# Mutating an antibody against a DUF3168 protein

An arginine near the end of a helix stands out on our target, a DUF3168 domain-containing protein from Microbacteriaceae. Its long side chain offers an antibody both a greasy stem to lean on and a charged tip to pair with.

Target sequence: MAEVIIAPDAEGRAVAYLKARFTALGDSAKVGTKFPATGSSRFVRVVRAGGVSELAYDHPRLVFICSGSSSVTAERLCSLTRALVLAWARLSDDVTRVQDAGDMAYVPDPDSGQDRYQFAVQVDMKMSAI

Starting antibody Fv: VH: QVQLVQSGAEVKKPGSSVKVSCKASGYTFTDSFIHWVRQAPGQGLEWIGYINLIKGKIEYNQKFKDKATITADESTNTAYMELSSLRSEDTAVYYCARDDVFVFYWGQGTLVTVSS VL: DIQMTQSPSTLSASVGDRVTITCSASSSLYYLHWYQQKPGKAPKLLIYTTTYLKSGVPARFSGSGSGTEFTLTISSLQPDDFATYYCHQDKQLPETFGQGTKVEVK

The two are predicted to dock like this:
């Protein structure tokens, strides 16, 4: 029987981690892989923007895009999200390293003009089936 | 509710050792860090080290590497810090603190006095 | 080691004053934390990640800054705010605190 070794769901793991951290902090921010169609709520979108998978480990580059009702709100959410993501390896057995991959950048939504900030990290994580 | 209860005050002679305990309750002991921080009389806060109970890793401030030994007993949910070769400058309040990434709970502190 | 330097070391103020405390880091930080400590008590977290108030902390407290320069502000000092304040970095081991700023009655 041929068995497919599946790379870890890097986006899903990051979403689950951030949801748990925001809940522990009592923070109302929402997290997902797609922005909701409506709303000015504080939201974090996680996107895999590349990276290399190996037999034992995955090395995703993850981008976190943070929105808010204003540029100030979006920037503050982005700063908090970045702090939590940089702490991820300390709190997870399956994430071995998180490395900062650039400064926060203002990236408003070109269609709606919604204020957004983003940052990127390089992550090392264990593969599921191993 | 999260609680960290430390052992009582100690008076020690120079050259002796002391072991301070920090009993944790109200959370899963192995899902966090326990830090040790000291404060000499009239002075600021000084980080000694931590035990990462999630990964089983201990880190020390190099200043304290030969002075302090951090351990934990998972069966009793208790962290310990032993100070060896005590000198008068080791007189301080010693705190333990639970770290769950920006969610911090501190013990009440343990005064260790080293005098002849 | 990242050295954290607070200014001023001591500050005399009256109830109602606006109080500003600064913290300089010897190298760039992503964020920092602020603690309050009263005599005989353990430190209490006020602000995490530069700007976020810990639950139960009054809105008169605020934090700001980036890089190597950070500020704690109390917009209108209350009697409960006379205490010593510490900044704290956890970016690099050993973790370090500022030397403290004592806010005392004028």
């Amino acid at each position: 029987m041929a068995e497919v070794i599946i790379a870890p769901d890097a986006e899903g793991r990051a979403v689950a981690y951030l949801k748990a951290r925001f809940t522990a902090l009592g923070d109302s921010a929402k997290v997902g892989t797609k922005f909701p169609a409506t709303g000015s709520s504080r939201f974090v979108r996680v996107v895999r923007a590349g990276g290399v998978s190996e037999l034992a480990y995955d090395h995703p580059r993850l981008v976190f895009i943070c929105s808010g009702s204003s540029s100030v709100t979006a920037e503050r959410l982005c700063s908090l999200t970045r702090a939590l993501v940089l702490a991820w390896a300390r709190l997870s057995d399956d994430v071995t390293r998180v490395q900062d991959a650039g400064d926060m950048a203002y990236v408003p939504d070109p269609d709606s003009g919604q204020d957004r900030y983003q940052f990127a990290v390089q992550v090392d994580m264990k593969m599921s089936a191993i | 509710q999260v609680q960290l209860v430390q052992s009582g005050a100690e008076v020690k002679k120079p050259g002796s050792s002391v072991k301070v305990s920090c009993k944790a309750s109200g959370y899963t002991f192995t899902d966090s860090f326990i830090h040790w921080v000291r404060q000499a009389p009239g002075q600021g806060l000084e980080w000694i080290g931590y035990i990462n109970l999630i990964k089983g890793k201990i880190e020390y401030n190099q200043k304290f590497k030969d002075k302090a030994t951090i351990t934990a007993d998972e069966s009793t949910n208790t962290a310990y810090m032993e100070l060896s070769s005590l000198r008068s400058e080791d007189t301080a309040v010693y705190y333990c603190a639970r770290d769950d990434v920006f969610v911090f709970y501190w013990g009440q502190g343990t005064l260790v006095t080293v005098s002849s | 080691d990242i050295q954290m330097t607070q200014s001023p070391s001591t500050l005399s103020a009256s109830v109602g004053d606006r109080v500003t405390i600064t913290c300089s880091a010897s190298s760039s930080l992503y964020y920092l934390h602020w603690y309050q400590q009263k005599p005989g008590k353990a430190p209490k977290l006020l602000i995490y990640t530069t700007t976020y108030l810990k639950s139960g902390v009054p809105a008169r407290f605020s934090g700001s800054g980036s890089g190597t320069e950070f500020t704690l502000t109390i917009s209108s000092l209350q009697p409960d705010d006379f205490a010593t304040y510490y900044c704290h970095q956890d970016k690099q081991l050993p973790e370090t605190f500022g030397q403290g700023t004592k806010v005392e009655v004028k």

Residues are numbered sequentially along each chain, and those labelled neither heavy nor light are the target's. All structures and binding effects here are computed, and would take experiments to confirm. Each variant is compared with the parent sequence, the best design so far.

1. What do heavy K55P and light T51W do? Result: a large predicted loss. In the parent, heavy Lys55 hydrogen-bonds to the Ala89 backbone and light Thr51 to Arg76. Proline has no hydrogen to donate and tryptophan is far bulkier than threonine, so either could be responsible. The variant cannot be placed reliably on the target.

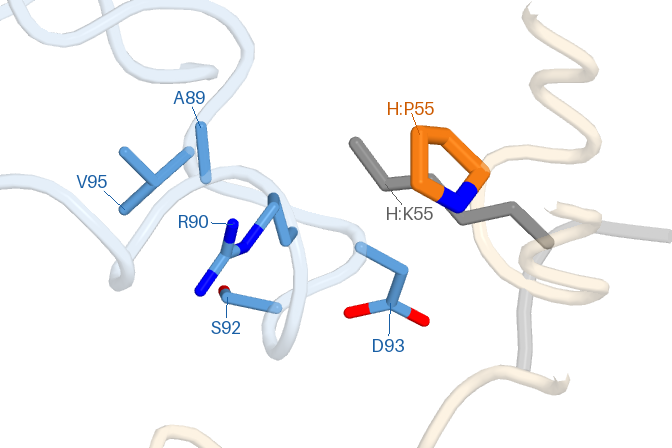
Heavy K55P near Ala89 and Arg90, with the old side chain gray, the new one orange and target residues blue. In every panel, a dashed line is a polar contact in that particular model; the text goes by what most predictions agree on, which may be fewer bonds.

2. How do heavy D100G, light Y31V and light Y48I fare? Result: the antibody is much less likely to bind, by the model. Glycine cannot make heavy Asp100's salt bridge to Arg21. Shorter side chains may also fail to reach Ala83, where light Tyr31 rests, or Leu25 and Leu80, which framework residue light Tyr48 covers. No dependable pose emerges to check this.

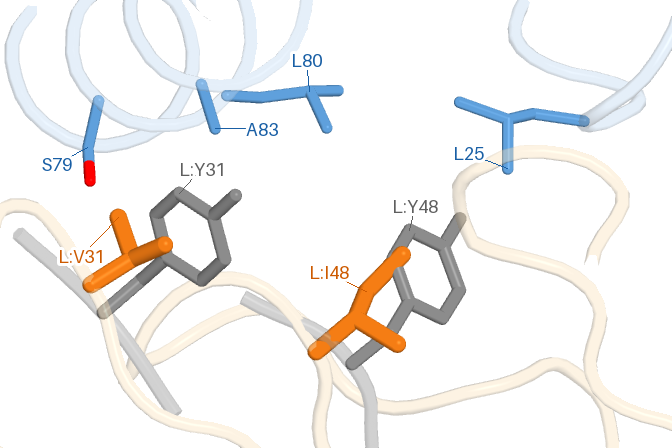
Light Y48I and Y31V near Leu25, Leu80 and Ala83.

3. What about heavy F102L with light Y31N and Y52T? Result: the modelled interaction gets far weaker, with no clear binding position. The original rings lie against one helix: heavy Phe102 on Ala83 and Leu84, light Tyr31 on Ala83, and light Tyr52 on Arg76 and Leu80. Shrinking them together plausibly leaves too little hydrophobic contact.

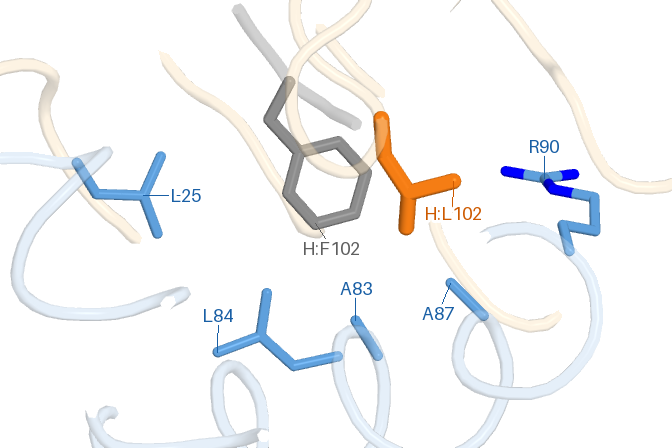
Heavy F102L near Ala83, Leu84 and Ala87.

4. What follows from heavy D100E, heavy V103F and light Y48N? Result: the predicted effect is strongly negative, and the pose is uncertain. Glutamate preserves the charge facing Arg21, so suspicion falls on the others. Phenylalanine adds bulk where heavy Val103 only grazes Ala24 and Leu25, while asparagine puts a small polar group where light Tyr48 meets leucines.

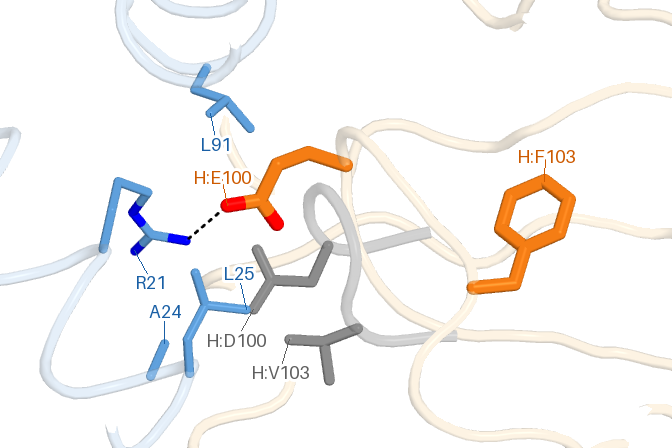
Heavy D100E and V103F near Arg21, Ala24 and Leu25.

5. How does the antibody respond to light Y30R and Y52R? Result: the pair is predicted to weaken binding sharply. Light Tyr30 lies against Arg82, Leu86 and the target's Asp100, while light Tyr52 lies against Arg76 and Leu80. Each new arginine would face a target arginine, so repulsion is plausible, though no trustworthy pose shows it.

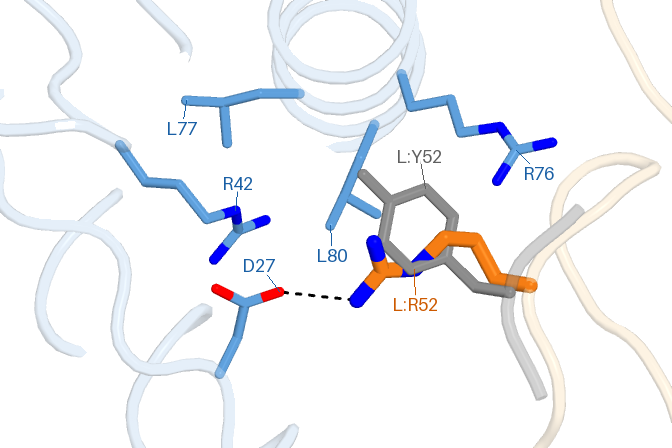
Light Y52R near Arg76, Leu77 and Leu80.

6. And heavy D100R, heavy F102R and light Y48K? Result: a large predicted loss, again without a settled pose. The acid paired with Arg21 becomes a like charge, and the rings covering Leu84, Leu25 and Leu80 become charged too. Burying these groups against leucines is probably costly.

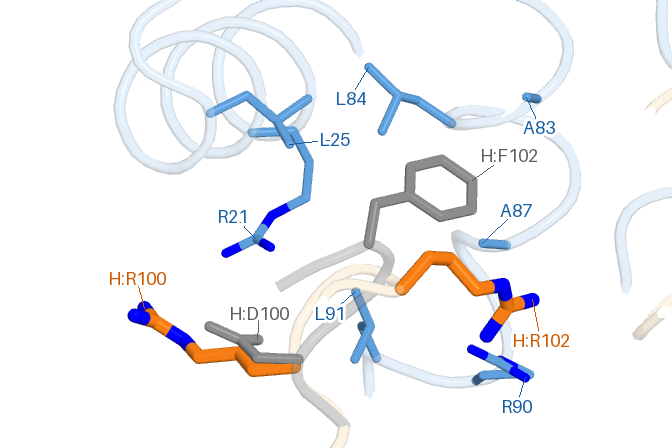
Heavy F102R and D100R, laid onto the parent's pose, near Arg21, Ala83 and Leu84.

7. What happens with heavy D99Q, D100E and V103I? Result: the modelled interaction gets stronger. Heavy Glu100 keeps the Arg21 salt bridge, but heavy Gln99 only brushes Arg90, giving up the aspartate's salt bridge, and heavy Ile103 has no lasting contact. Meanwhile, heavy Phe33 picks up Leu91 and heavy Lys55 settles against Arg90, so better neighboring packing may compensate. All three mutations enter the parent sequence.

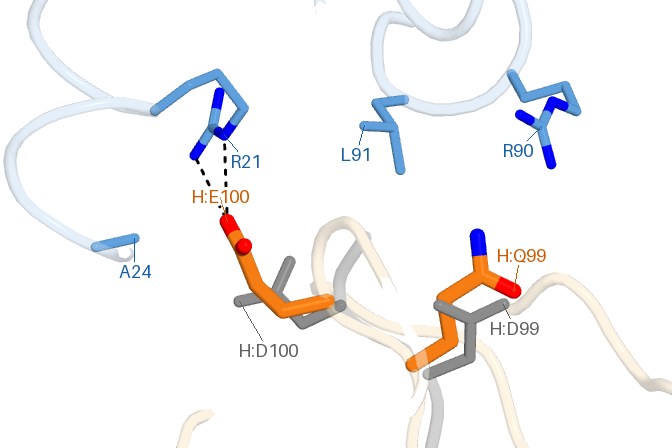
Heavy D100E and D99Q near Arg21 and Arg90.

8. Where do heavy T30G and light T51V lead? Result: the predicted effect is negative. Heavy position 30 makes no stable contact either way. Light Val51 still touches Arg76, but the threonine's hydrogen bonds disappear, and light Thr49 slips off Leu80. Valine has threonine's shape without its hydroxyl, suggesting that this group matters.

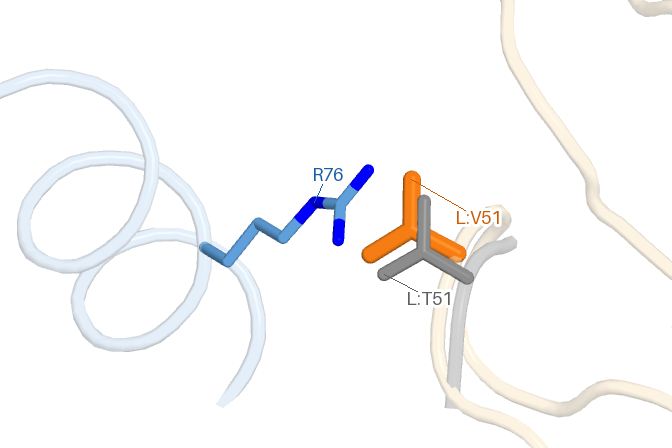
Light T51V beside Arg76.

9. What comes of heavy D31E and light K91Y? Result: the antibody is more likely to bind, by the model. Neither position touches the target consistently, before or after, and the only new contact is heavy Glu100 against Ala24. Shedding positive charge may suit this arginine-rich site, but the contacts leave the gain largely unexplained. Both mutations carry forward.

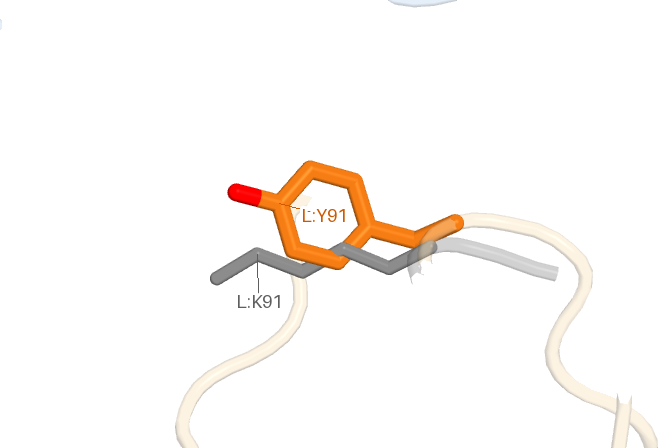
Light K91Y, with no target residue close enough to draw.

10. How do light Y30H and T51V compare with the parent? Result: they are predicted to weaken binding. Light His30 keeps the tyrosine's contact with Leu86 and its hydrogen bond to the target's Asp100, but the smaller ring loses packing on Arg82 and Asp100. Light Val51 again forfeits the Arg76 hydrogen bonds, so histidine's share of the loss is unclear.

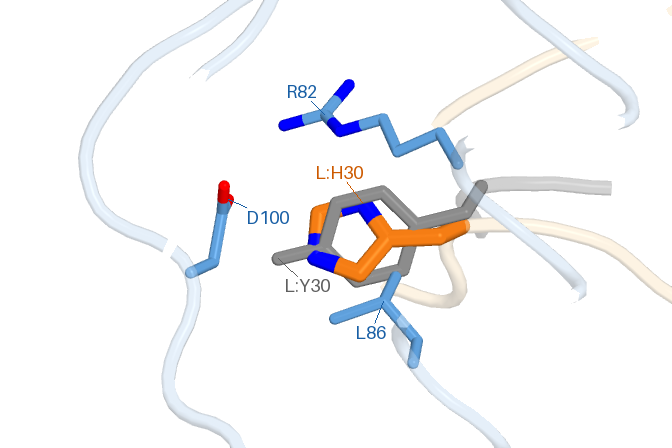
Light Y30H near the target's Arg82, Leu86 and Asp100.

11. What is the effect of heavy F33I and light Q92Y? Result: a predicted gain. Heavy Ile33 stays on Arg90 but lets go of Leu91, and light position 92 remains without a steady contact. Arg90 gains packing from heavy Tyr50, a hydrogen bond from heavy Gln99 and a salt bridge from light Glu95. Heavy Lys55 stops packing on it, and heavy Glu100 on Ala24. The smaller isoleucine may give Arg90 room to reach new partners, though neither mutation is tested alone. Both join the parent sequence.

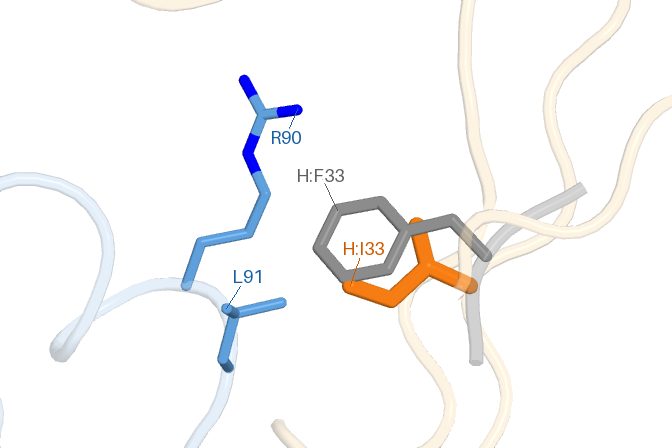
Heavy F33I near Arg90 and Leu91.

12. What about heavy I54L with light D90P and Y91V? Result: predicted binding is about unchanged, so the parent stays. Heavy Leu54 keeps Ser92 and Asp93 but loses Leu91. Light Pro90 drops a backbone hydrogen bond to Arg90, and light Val91 misses Leu86, which the tyrosine reaches in the current parent. Heavy Phe102 trades Ala87 for Leu25. These lost contacts seem dispensable or compensated.

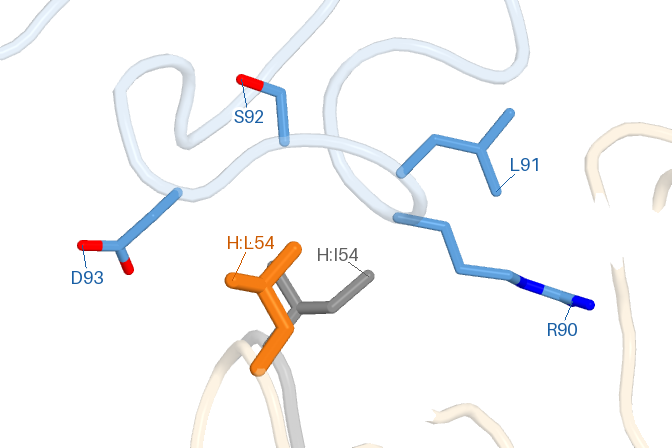
Heavy I54L near Leu91, Ser92 and Asp93.

13. How do heavy F104W and light Y52N fare? Result: the predicted effect is neutral, and neither is kept. Heavy position 104 has no regular contact with either ring. Light Asn52 only skims Arg76 and Leu80, losing the tyrosine's hydrogen bonds to the Arg76 and Leu77 backbone. Light Thr49 also leaves Leu80, and light Thr51 loses a hydrogen bond to Arg76. The contacts do not explain why this costs so little.

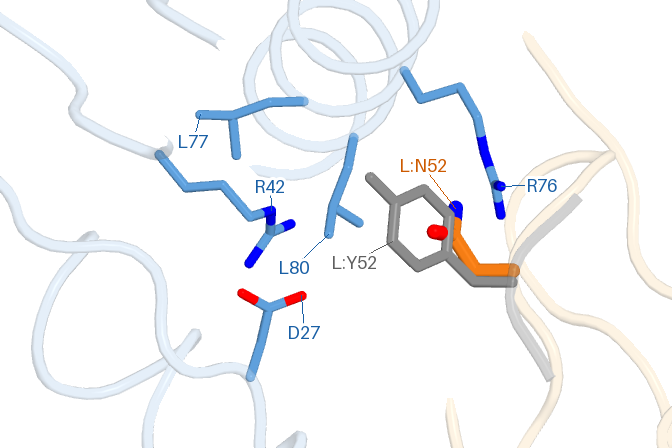
Light Y52N near Arg76, Leu77 and Leu80.

14. What do heavy K55V, heavy V101F and light Y91F do? Result: the modelled interaction gets much weaker. Heavy Lys55 hydrogen-bonds to the backbone of Ala89, Ser92 and Val95, whereas valine merely rests on Asp93. Heavy Phe101 contacts Arg21, Leu84 and Leu91 instead of Leu25, and light Phe91 keeps Leu86. Heavy Ile54 loses Asp93, heavy Gln99 its Arg90 hydrogen bond, and heavy Phe102 Ala87. The missing amine, crowding by heavy Phe101, or both could be to blame.

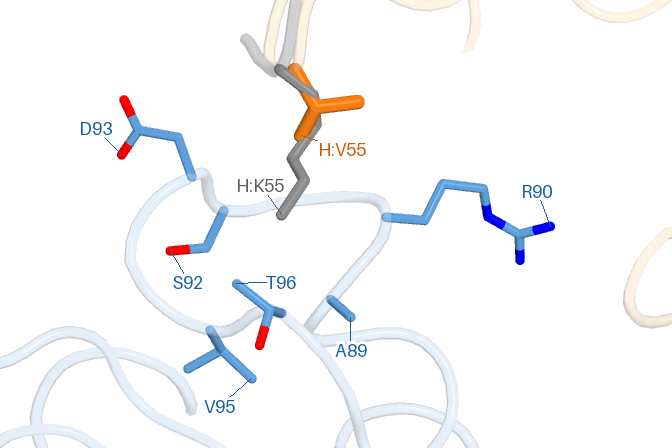
Heavy K55V near Ala89, Ser92, Asp93 and Val95.

15. What happens with heavy E100D and light Y52F? Result: no real predicted change, and the parent stands. Either acid at heavy position 100 only grazes Ala24, and heavy Lys55 regains packing on Arg90. Light Phe52 keeps the ring against Arg76 and Leu80 without the backbone hydrogen bonds, suggesting the hydroxyl is optional.

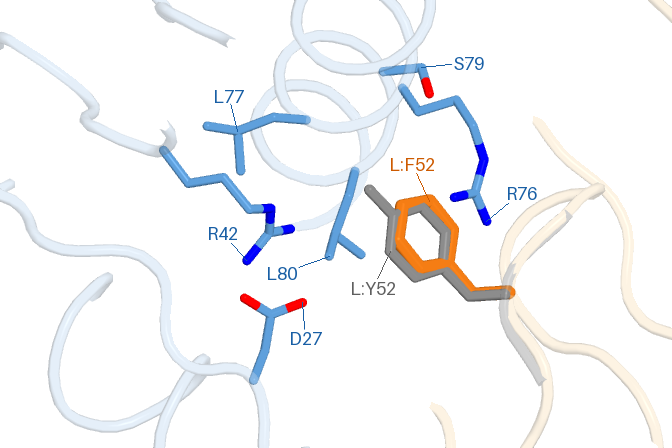
Light Y52F near Arg76, Leu77 and Leu80.

The best design is variant 11, carrying heavy D31E, F33I, D99Q, D100E and V103I with light K91Y and Q92Y. It is modelled with confidence and is predicted to be far more likely to bind than the start.

Final sequence: VH: QVQLVQSGAEVKKPGSSVKVSCKASGYTFTESIIHWVRQAPGQGLEWIGYINLIKGKIEYNQKFKDKATITADESTNTAYMELSSLRSEDTAVYYCARQEVFIFYWGQGTLVTVSS VL: DIQMTQSPSTLSASVGDRVTITCSASSSLYYLHWYQQKPGKAPKLLIYTTTYLKSGVPARFSGSGSGTEFTLTISSLQPDDFATYYCHQDYYLPETFGQGTKVEVK

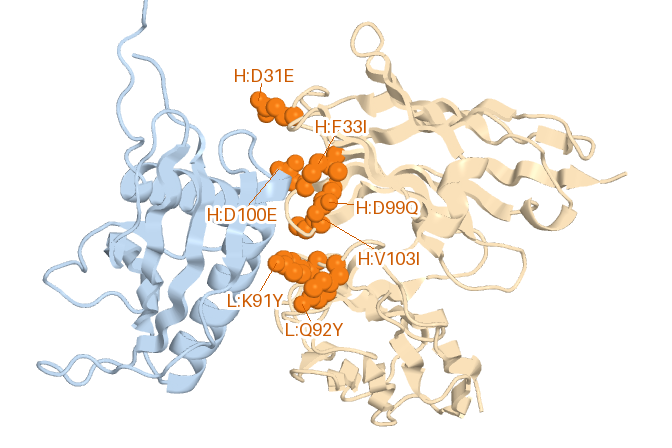
The final complex, with the target pale blue, the antibody pale orange and side chains that differ from the start as orange spheres.

So what does this target want? Since mutations come in groups, each position's role is an inference. The predictions favor surrounding Arg90 with packing from heavy Ile33 and Tyr50, a hydrogen bond from heavy Gln99 and negative charge from light Glu95. At the neighboring loop, they favor a long hydrogen-bond donor, heavy Lys55, beside an aliphatic residue at heavy position 54.

Along the helices, they favor aromatic rings at heavy Phe102 and light Tyr30, Tyr31 and Tyr48, with a small hydroxyl-bearing residue, light Thr51, at Arg76. Light position 52 can accept phenylalanine or asparagine. Heavy position 100 takes either acid, and its Arg21 salt bridge is absent from the final model.

The predictions argue against adding positive charge near the target's arginines and leucines, shrinking several contact rings at once, and putting bulky rings at heavy positions 101 and 103 or light position 51.